# A nanobody against a Flavobacteriaceae glycine cleavage system H protein

The site on this glycine cleavage system H protein from Flavobacteriaceae posed a mixed chemical problem. Its strands and loops presented hydrophobic side chains alongside acidic residues, asparagines and exposed backbone, so a binder had to cover nonpolar surface while supplying partners for the polar groups around it. Every structure and every statement about binding here came from computational prediction, not measurement.

Target sequence: MLQVPKNRYYTKDHLWLQKIGIYDFYVGITDFGQKELGTIDLIELTPKKKLLKEGTSWGVVYGINNILNLMTPFDCVILERNEELQKHITYINTAPYKYWFAILSSKIETASLLTYQEYKELTQ

Starting nanobody (VHH): EVQLVESGGGLVQTGDSLRLSCAASGSISDDVIMAWFRQAPGKQRELVARVIGEDDTAYADFAKVRFTISRDTAKQTVYLQMSSLRPEDTAVYYCAVAEGSRTYWGQGTQVTVSS

Predicted complex (target, then binder):
Amino acid sequence: MLQVPKNRYYTKDHLWLQKIGIYDFYVGITDFGQKELGTIDLIELTPKKKLLKEGTSWGVVYGINNILNLMTPFDCVILERNEELQKHITYINTAPYKYWFAILSSKIETASLLTYQEYKELTQ
Amino acid sequence: EVQLVESGGGLVQTGDSLRLSCAASGSISDDVIMAWFRQAPGKQRELVARVIGEDDTAYADFAKVRFTISRDTAKQTVYLQMSSLRPEDTAVYYCAVAEGSRTYWGQGTQVTVSS
């Protein structure tokens, strides 16, 4: 049974975003995304702290079934990376909405992101 | 659609070297992730090495010293050079190519290292 929390925004590439300030979001991978990966072996997040154009890779997740390239969903700055994430890698499979990967900043309007309902329809 | 064909596996002795190749057919971008995984008998598949773009490489801890991943973007081919092979390196080795959320897998090539 897939979980899709109502209090977040989503992308078609299986990221969730949770607004934490005017321009700031926690970002992580969805329950659908972690299921497609299977057991996660490795997470690599880039150390970039400058403006990234939409569609720029900021990390990669390696699972036994898939590789997920984490692409910026819009122009943004990666403010923080979760440096503790590798220590808790198994929790991403069991509690994906509790373990954020990065904090990103952007002036993007949230109306351009998927709602939980739209994301549920995308992933069934 | 991308199709992947691995080659270069076989039976070798402890201490030997072996070079695996994986050729991709179809259209792939230059900044794609290409990777080698392996699956030993009775174990889960595990990452061996990956390359992003032309030369951004990384390795699993067990592979860092003995294995080298490289890529020929003109031929759309990724290689795994394996040195100082040990019996525990016996596995099916799989090539993978990832673009966004899509991962393509080859059928695998068997590497068997005898003692």

Residues are numbered sequentially along each chain, without an antibody numbering scheme. In the starting model, the binder's I33 in CDR1 lay against target V60, I67 and N69, while binder F37 and A98 also covered I67. Binder L47 and R50 met target Y62, and R50 formed a salt bridge to target E44. Binder R45, T103 and W105 hydrogen-bonded along the target segment from I64 to I67.

Each variant was built from and compared with the reference, meaning the best design up to that point. All mutations were in the binder.

## CDR3 and CDR2 along the target strands

T103Y, in CDR3, lowered computed binding. The threonine had rested against target N66 and hydrogen-bonded both to that residue and to the backbone of I67. Tyrosine kept the N66 interactions but lost the backbone bond, and binder W105 no longer lay against target N65. New hydrogen bonds from binder A98 to target N69 and from binder S101 to target D13 did not compensate. The long ring may have put its hydroxyl out of reach of the I67 backbone.

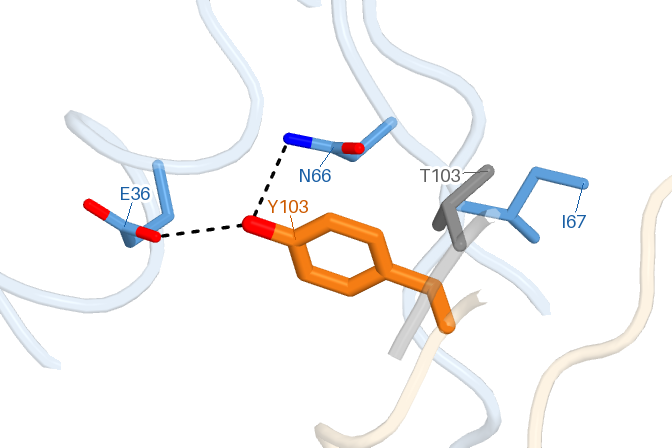
T103Y near target E36, N66 and I67, with the old side chain in gray, the new one in orange and target residues in blue. Dashes in these pictures mark polar contacts in a single prediction; some don't hold up in repeat predictions, and the text doesn't count them.

I52P, in CDR2, ranked higher and became the reference. Isoleucine had only grazed target V60 and Y62, and proline was similarly peripheral, brushing E44 and Y62. Binder R50 even lost its hydrogen bond to Y62, so the contacts did not explain the gain. Proline restricts the backbone and may have steadied the loop in a suitable shape.

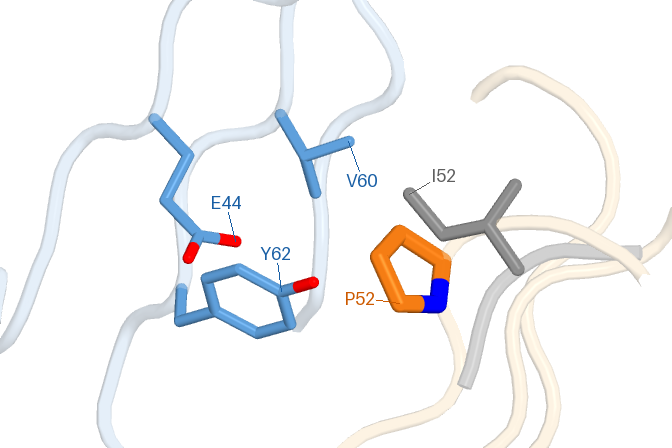
I52P beside target E44, V60 and Y62.

Combining R50K in CDR2 with A98R in CDR3 made the modelled interaction much weaker. R50 had paired with target E44 and leaned on Y62, while A98 had touched I67. The variant could not be placed reliably, leaving its contacts unknown. Lysine shortened the reach of the positive charge, and the new arginine brought a bulky charged group to a hydrophobic contact. Either could have been responsible.

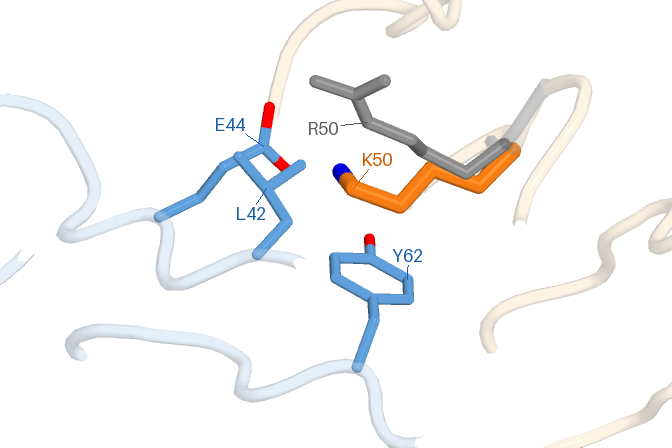
R50K near target L42, E44 and Y62, with the variant laid onto the earlier design's pose.

A58G in CDR2 together with S101N in CDR3 was predicted to boost binding, and both mutations entered the reference. A58 had skimmed target E44, whereas glycine made no consistent contact. S101 had been loosely near target D13, H14 and L68, but asparagine hydrogen-bonded to D13 and to the backbone of N69. Binder L47 also gained contact with target D41. An amide linking a target loop to a strand offered a plausible explanation, although the effects of the two mutations were not separated.

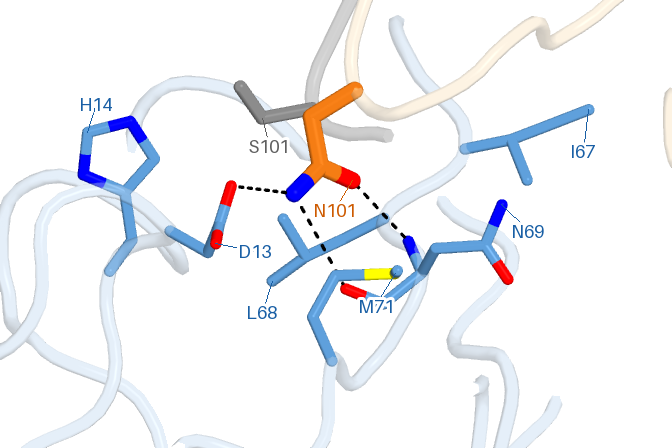
S101N among target D13, H14, I67, L68, N69 and M71.

## The surface around target Y62 and I67

With I33L in CDR1 and R50N in CDR2, the variant ranked lower. Leucine preserved the isoleucine's contacts with target V60 and Y62 and also reached I67. Asparagine touched Y62 and hydrogen-bonded to it, but gave up the arginine's salt bridge to E44 and its contact with L42. Losing charge and reach at position 50 seemed the likelier cause, though a cost from leucine could not be excluded.

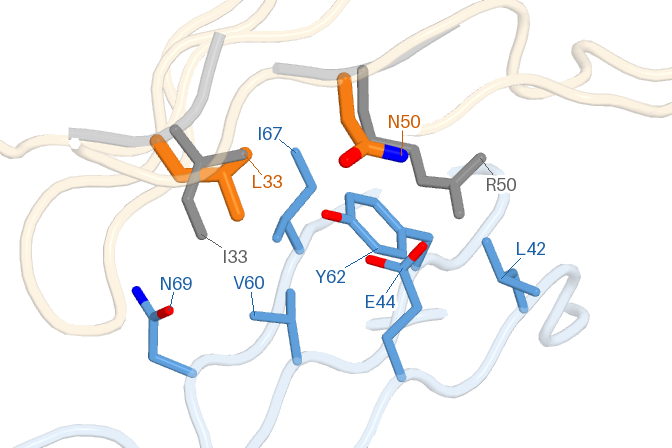
I33L and R50N against target L42, E44, V60, Y62, I67 and N69.

T103W sent computed binding sharply down. In place of threonine's hydrogen bonds to target N66 and the I67 backbone, tryptophan spread over Y62, N65, N66 and I67 and bonded to the backbone at G63 and N65. The whole pose shifted. Binder R50 gained a hydrogen bond to target Y62 and binder N101 engaged I67, but the contacts of binder I33 with target V60, R45 with I64, and A98 with I67 disappeared. The large ring apparently made its own contacts at the expense of the wider fit.

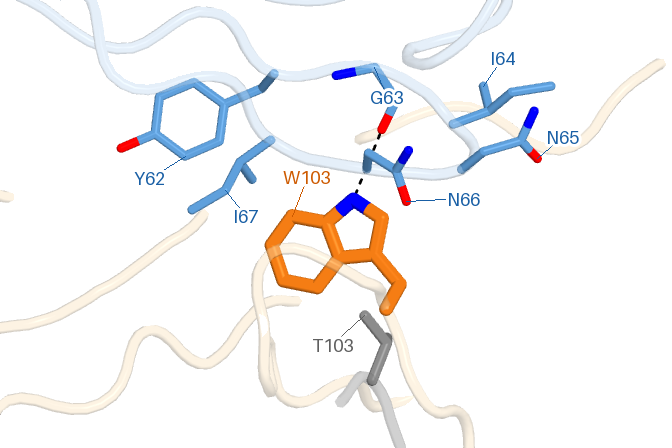
T103W along target Y62, G63, I64, N65, N66 and I67, with the old binder laid onto the new pose.

A35L in CDR1 paired with T103V was expected to give a far weaker binder. A35 had been in marginal contact with target I67, and T103 had supplied hydrogen bonds to N66 and the I67 backbone. No dependable binding mode emerged. Valine resembles threonine in shape but lacks its hydroxyl, and leucine may have crowded the space near I67, so the loss had more than one possible source.

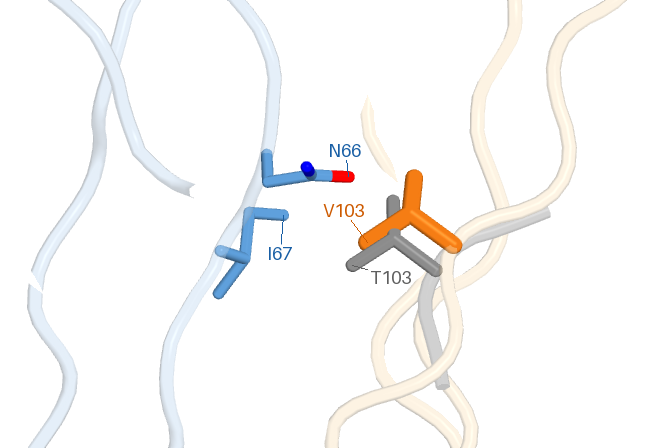
T103V next to target N66 and I67.

## Contacts with the acidic residues E44 and D13

R50I combined with N101K ranked far lower. The reference had used R50 to engage target L42, Y62 and E44, and N101 to hydrogen-bond to D13 and the N69 backbone. The variant's position on the target was too uncertain to assign contacts. Isoleucine could not form a salt bridge, and lysine, although complementary in charge to D13, lacked asparagine's compact amide. Their separate costs remained unknown.

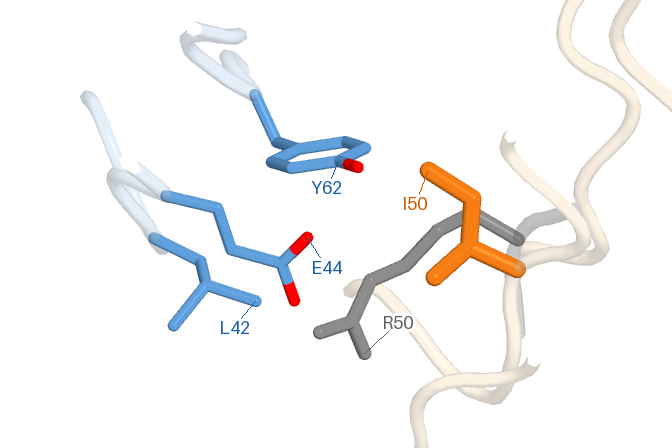
R50I near target L42, E44 and Y62.

N101T left computed binding essentially unchanged, and the reference kept asparagine. Threonine rested against target D13 without reproducing the hydrogen bonds to D13 and the N69 backbone. Those bonds therefore appeared dispensable, at least when another small polar residue filled the space, which argued against crediting them alone for the earlier gain.

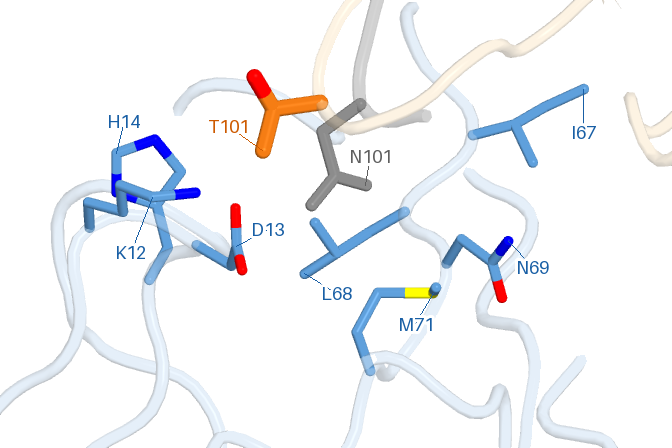
N101T among target K12, D13, H14, I67, L68, N69 and M71.

On its own, R50K was predicted to diminish binding greatly. Lysine retained the salt bridge to target E44 and the contact with Y62, losing only the contact with L42. That modest difference did not fully account for so large a drop. Arginine's longer side chain and flat guanidinium group may have fitted this surface better, and positive charge alone was evidently insufficient.

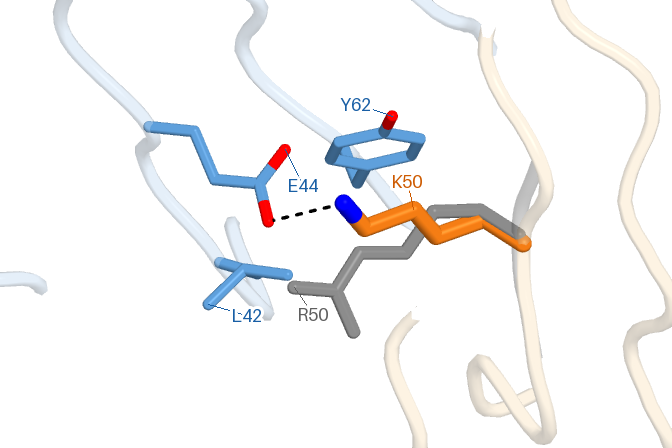
R50K beside target L42, E44 and Y62.

## CDR2 shape and the residues facing the strands

With P52G, the modelled interaction got weaker. Proline's light touch on target Y62 vanished, and binder R50 regained its hydrogen bond to that tyrosine. The bond had now appeared with both isoleucine and glycine at position 52, each in a design ranked below its proline counterpart. This pattern was consistent with proline helping through loop rigidity, which glycine would remove.

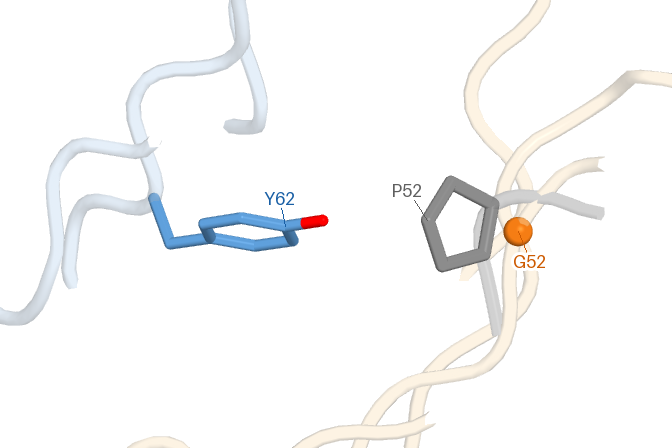
P52G near target Y62.

Computed binding fell steeply when N101G and T103M were introduced together in CDR3. N101 had hydrogen-bonded to target D13 and the N69 backbone, and T103 to N66 and the I67 backbone. Neither replacement offered a comparable polar side chain, and the prediction settled on no trustworthy arrangement. Glycine may also have loosened the loop, but the blame could not be divided.

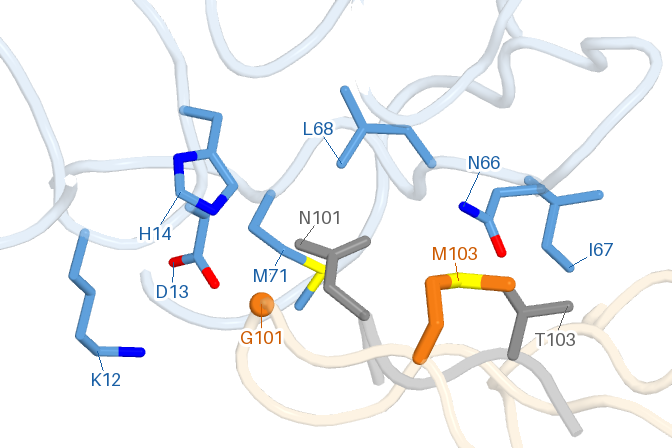
N101G and T103M near target K12, D13, H14, N66, I67, L68 and M71.

The pair I33A and T103L also ranked much lower. I33 had covered target V60 and Y62, a surface that alanine would struggle to reach, while leucine removed the hydroxyl that T103 had presented toward N66 and I67. The modelled complex was too doubtful to show new contacts, and the pair did not establish how much I33 itself mattered.

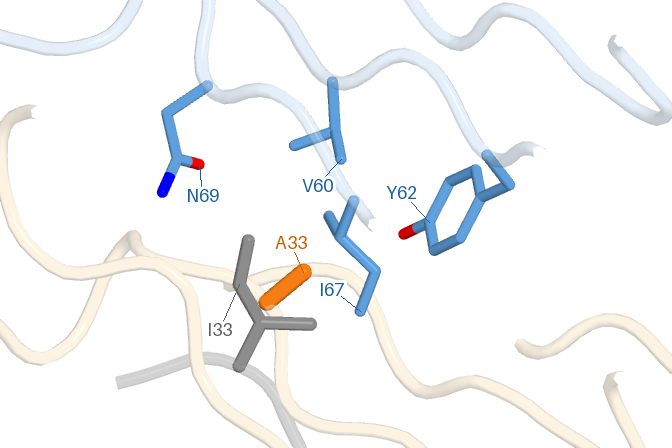
I33A facing target V60, Y62, I67 and N69.

R50I alone was expected to be a much weaker binder. Isoleucine still lay against target Y62, but the salt bridge to E44 and the contact with L42 were gone. Hydrophobic contact with the tyrosine apparently could not replace arginine's combination of charge and reach. This mutation could have sufficed to explain the earlier drop when it accompanied N101K.

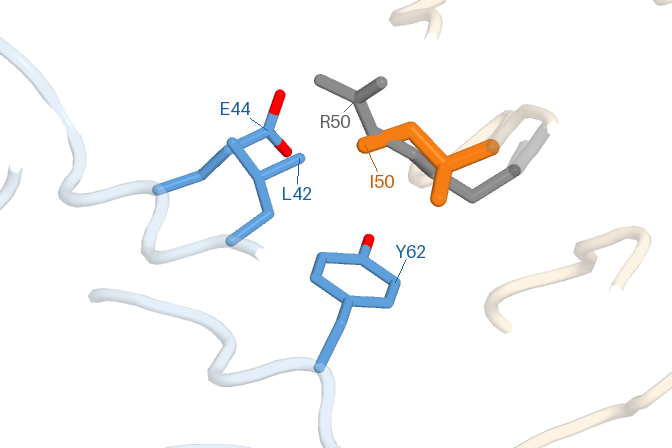
R50I as a single mutation, with target L42, E44 and Y62.

## The N66–I67 segment and the CDR2 periphery

T103L by itself made the modelled interaction far weaker. Where threonine had hydrogen-bonded to target N66 and the I67 backbone, leucine offered only hydrocarbon, and no credible pose was found. It probably left those polar groups without a partner. The earlier loss with I33A thus did not require any contribution from the alanine.

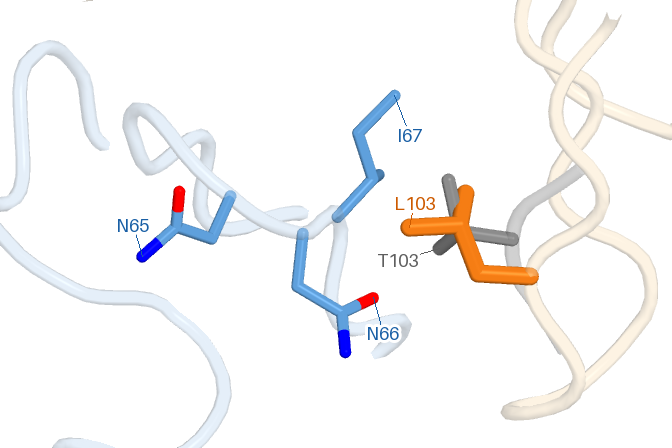
T103L beside target N65, N66 and I67.

T103N raised computed binding and was carried into the reference. Asparagine preserved the hydrogen bonds to target N66 and the I67 backbone, while its close packing moved from N66 to I67. Binder W105 gained contact with N66. A compact amide, able to donate and accept hydrogen bonds, seemed to meet the same polar needs as threonine while allowing a closer fit around it.

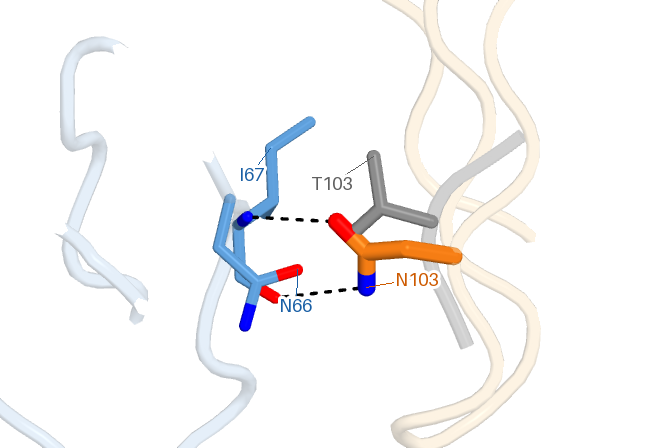
T103N against target N66 and I67.

E54A, in CDR2, ranked about level with the reference and was not retained. The glutamate had made no persistent contact with the target, and alanine only brushed target E44. Removing a negative charge near an acidic residue might have helped, but this side chain appeared too peripheral to matter.

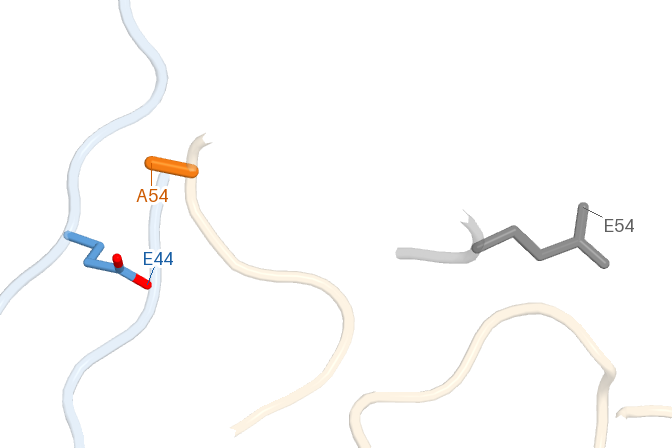
E54A near target E44, with the old binder laid onto the new pose.

## The assembled interface

The best design carried I52P, A58G, S101N and T103N. It ranked far above the starting nanobody, and its interface was predicted with confidence.

Its sequence: EVQLVESGGGLVQTGDSLRLSCAASGSISDDVIMAWFRQAPGKQRELVARVPGEDDTGYADFAKVRFTISRDTAKQTVYLQMSSLRPEDTAVYYCAVAEGNRNYWGQGTQVTVSS

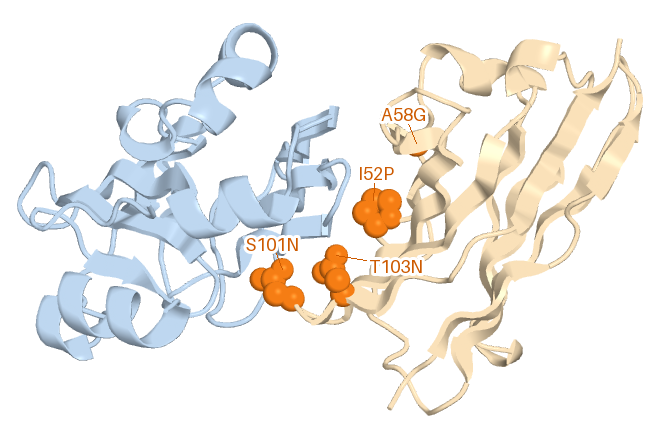
The whole final complex, with the target in pale blue, the binder in pale orange and side chains that differ from the start as orange spheres.

## What the target asked of a binder

The predictions favored arginine at binder position 50, spanning target L42 and Y62 while pairing with E44. Every variant that replaced it ranked lower, even when lysine preserved the salt bridge. At position 103 they favored a small polar side chain bonding to target N66 and the I67 backbone, with asparagine ahead of threonine. Proline was preferred at 52, probably for loop shape. Position 101 accepted asparagine or threonine, position 54 was indifferent to alanine, and glycine at 58 was never assessed alone.

Binder I33, F37, L47 and A98 provided nonpolar cover for target V60, Y62 and I67, while framework Q44, R45 and W105 held the segment from I64 to N66. These roles rested on modelled contacts, since none of those residues was mutated individually.

The predictions argued against aromatic or purely hydrophobic side chains at 103, shorter substitutes for R50 and glycine at 52. They also gave reason for caution about enlarging A35 or A98, although both changes were tried only in pairs. Overall, they favored compact polar groups matched to the target's backbone and a well-placed arginine over added bulk.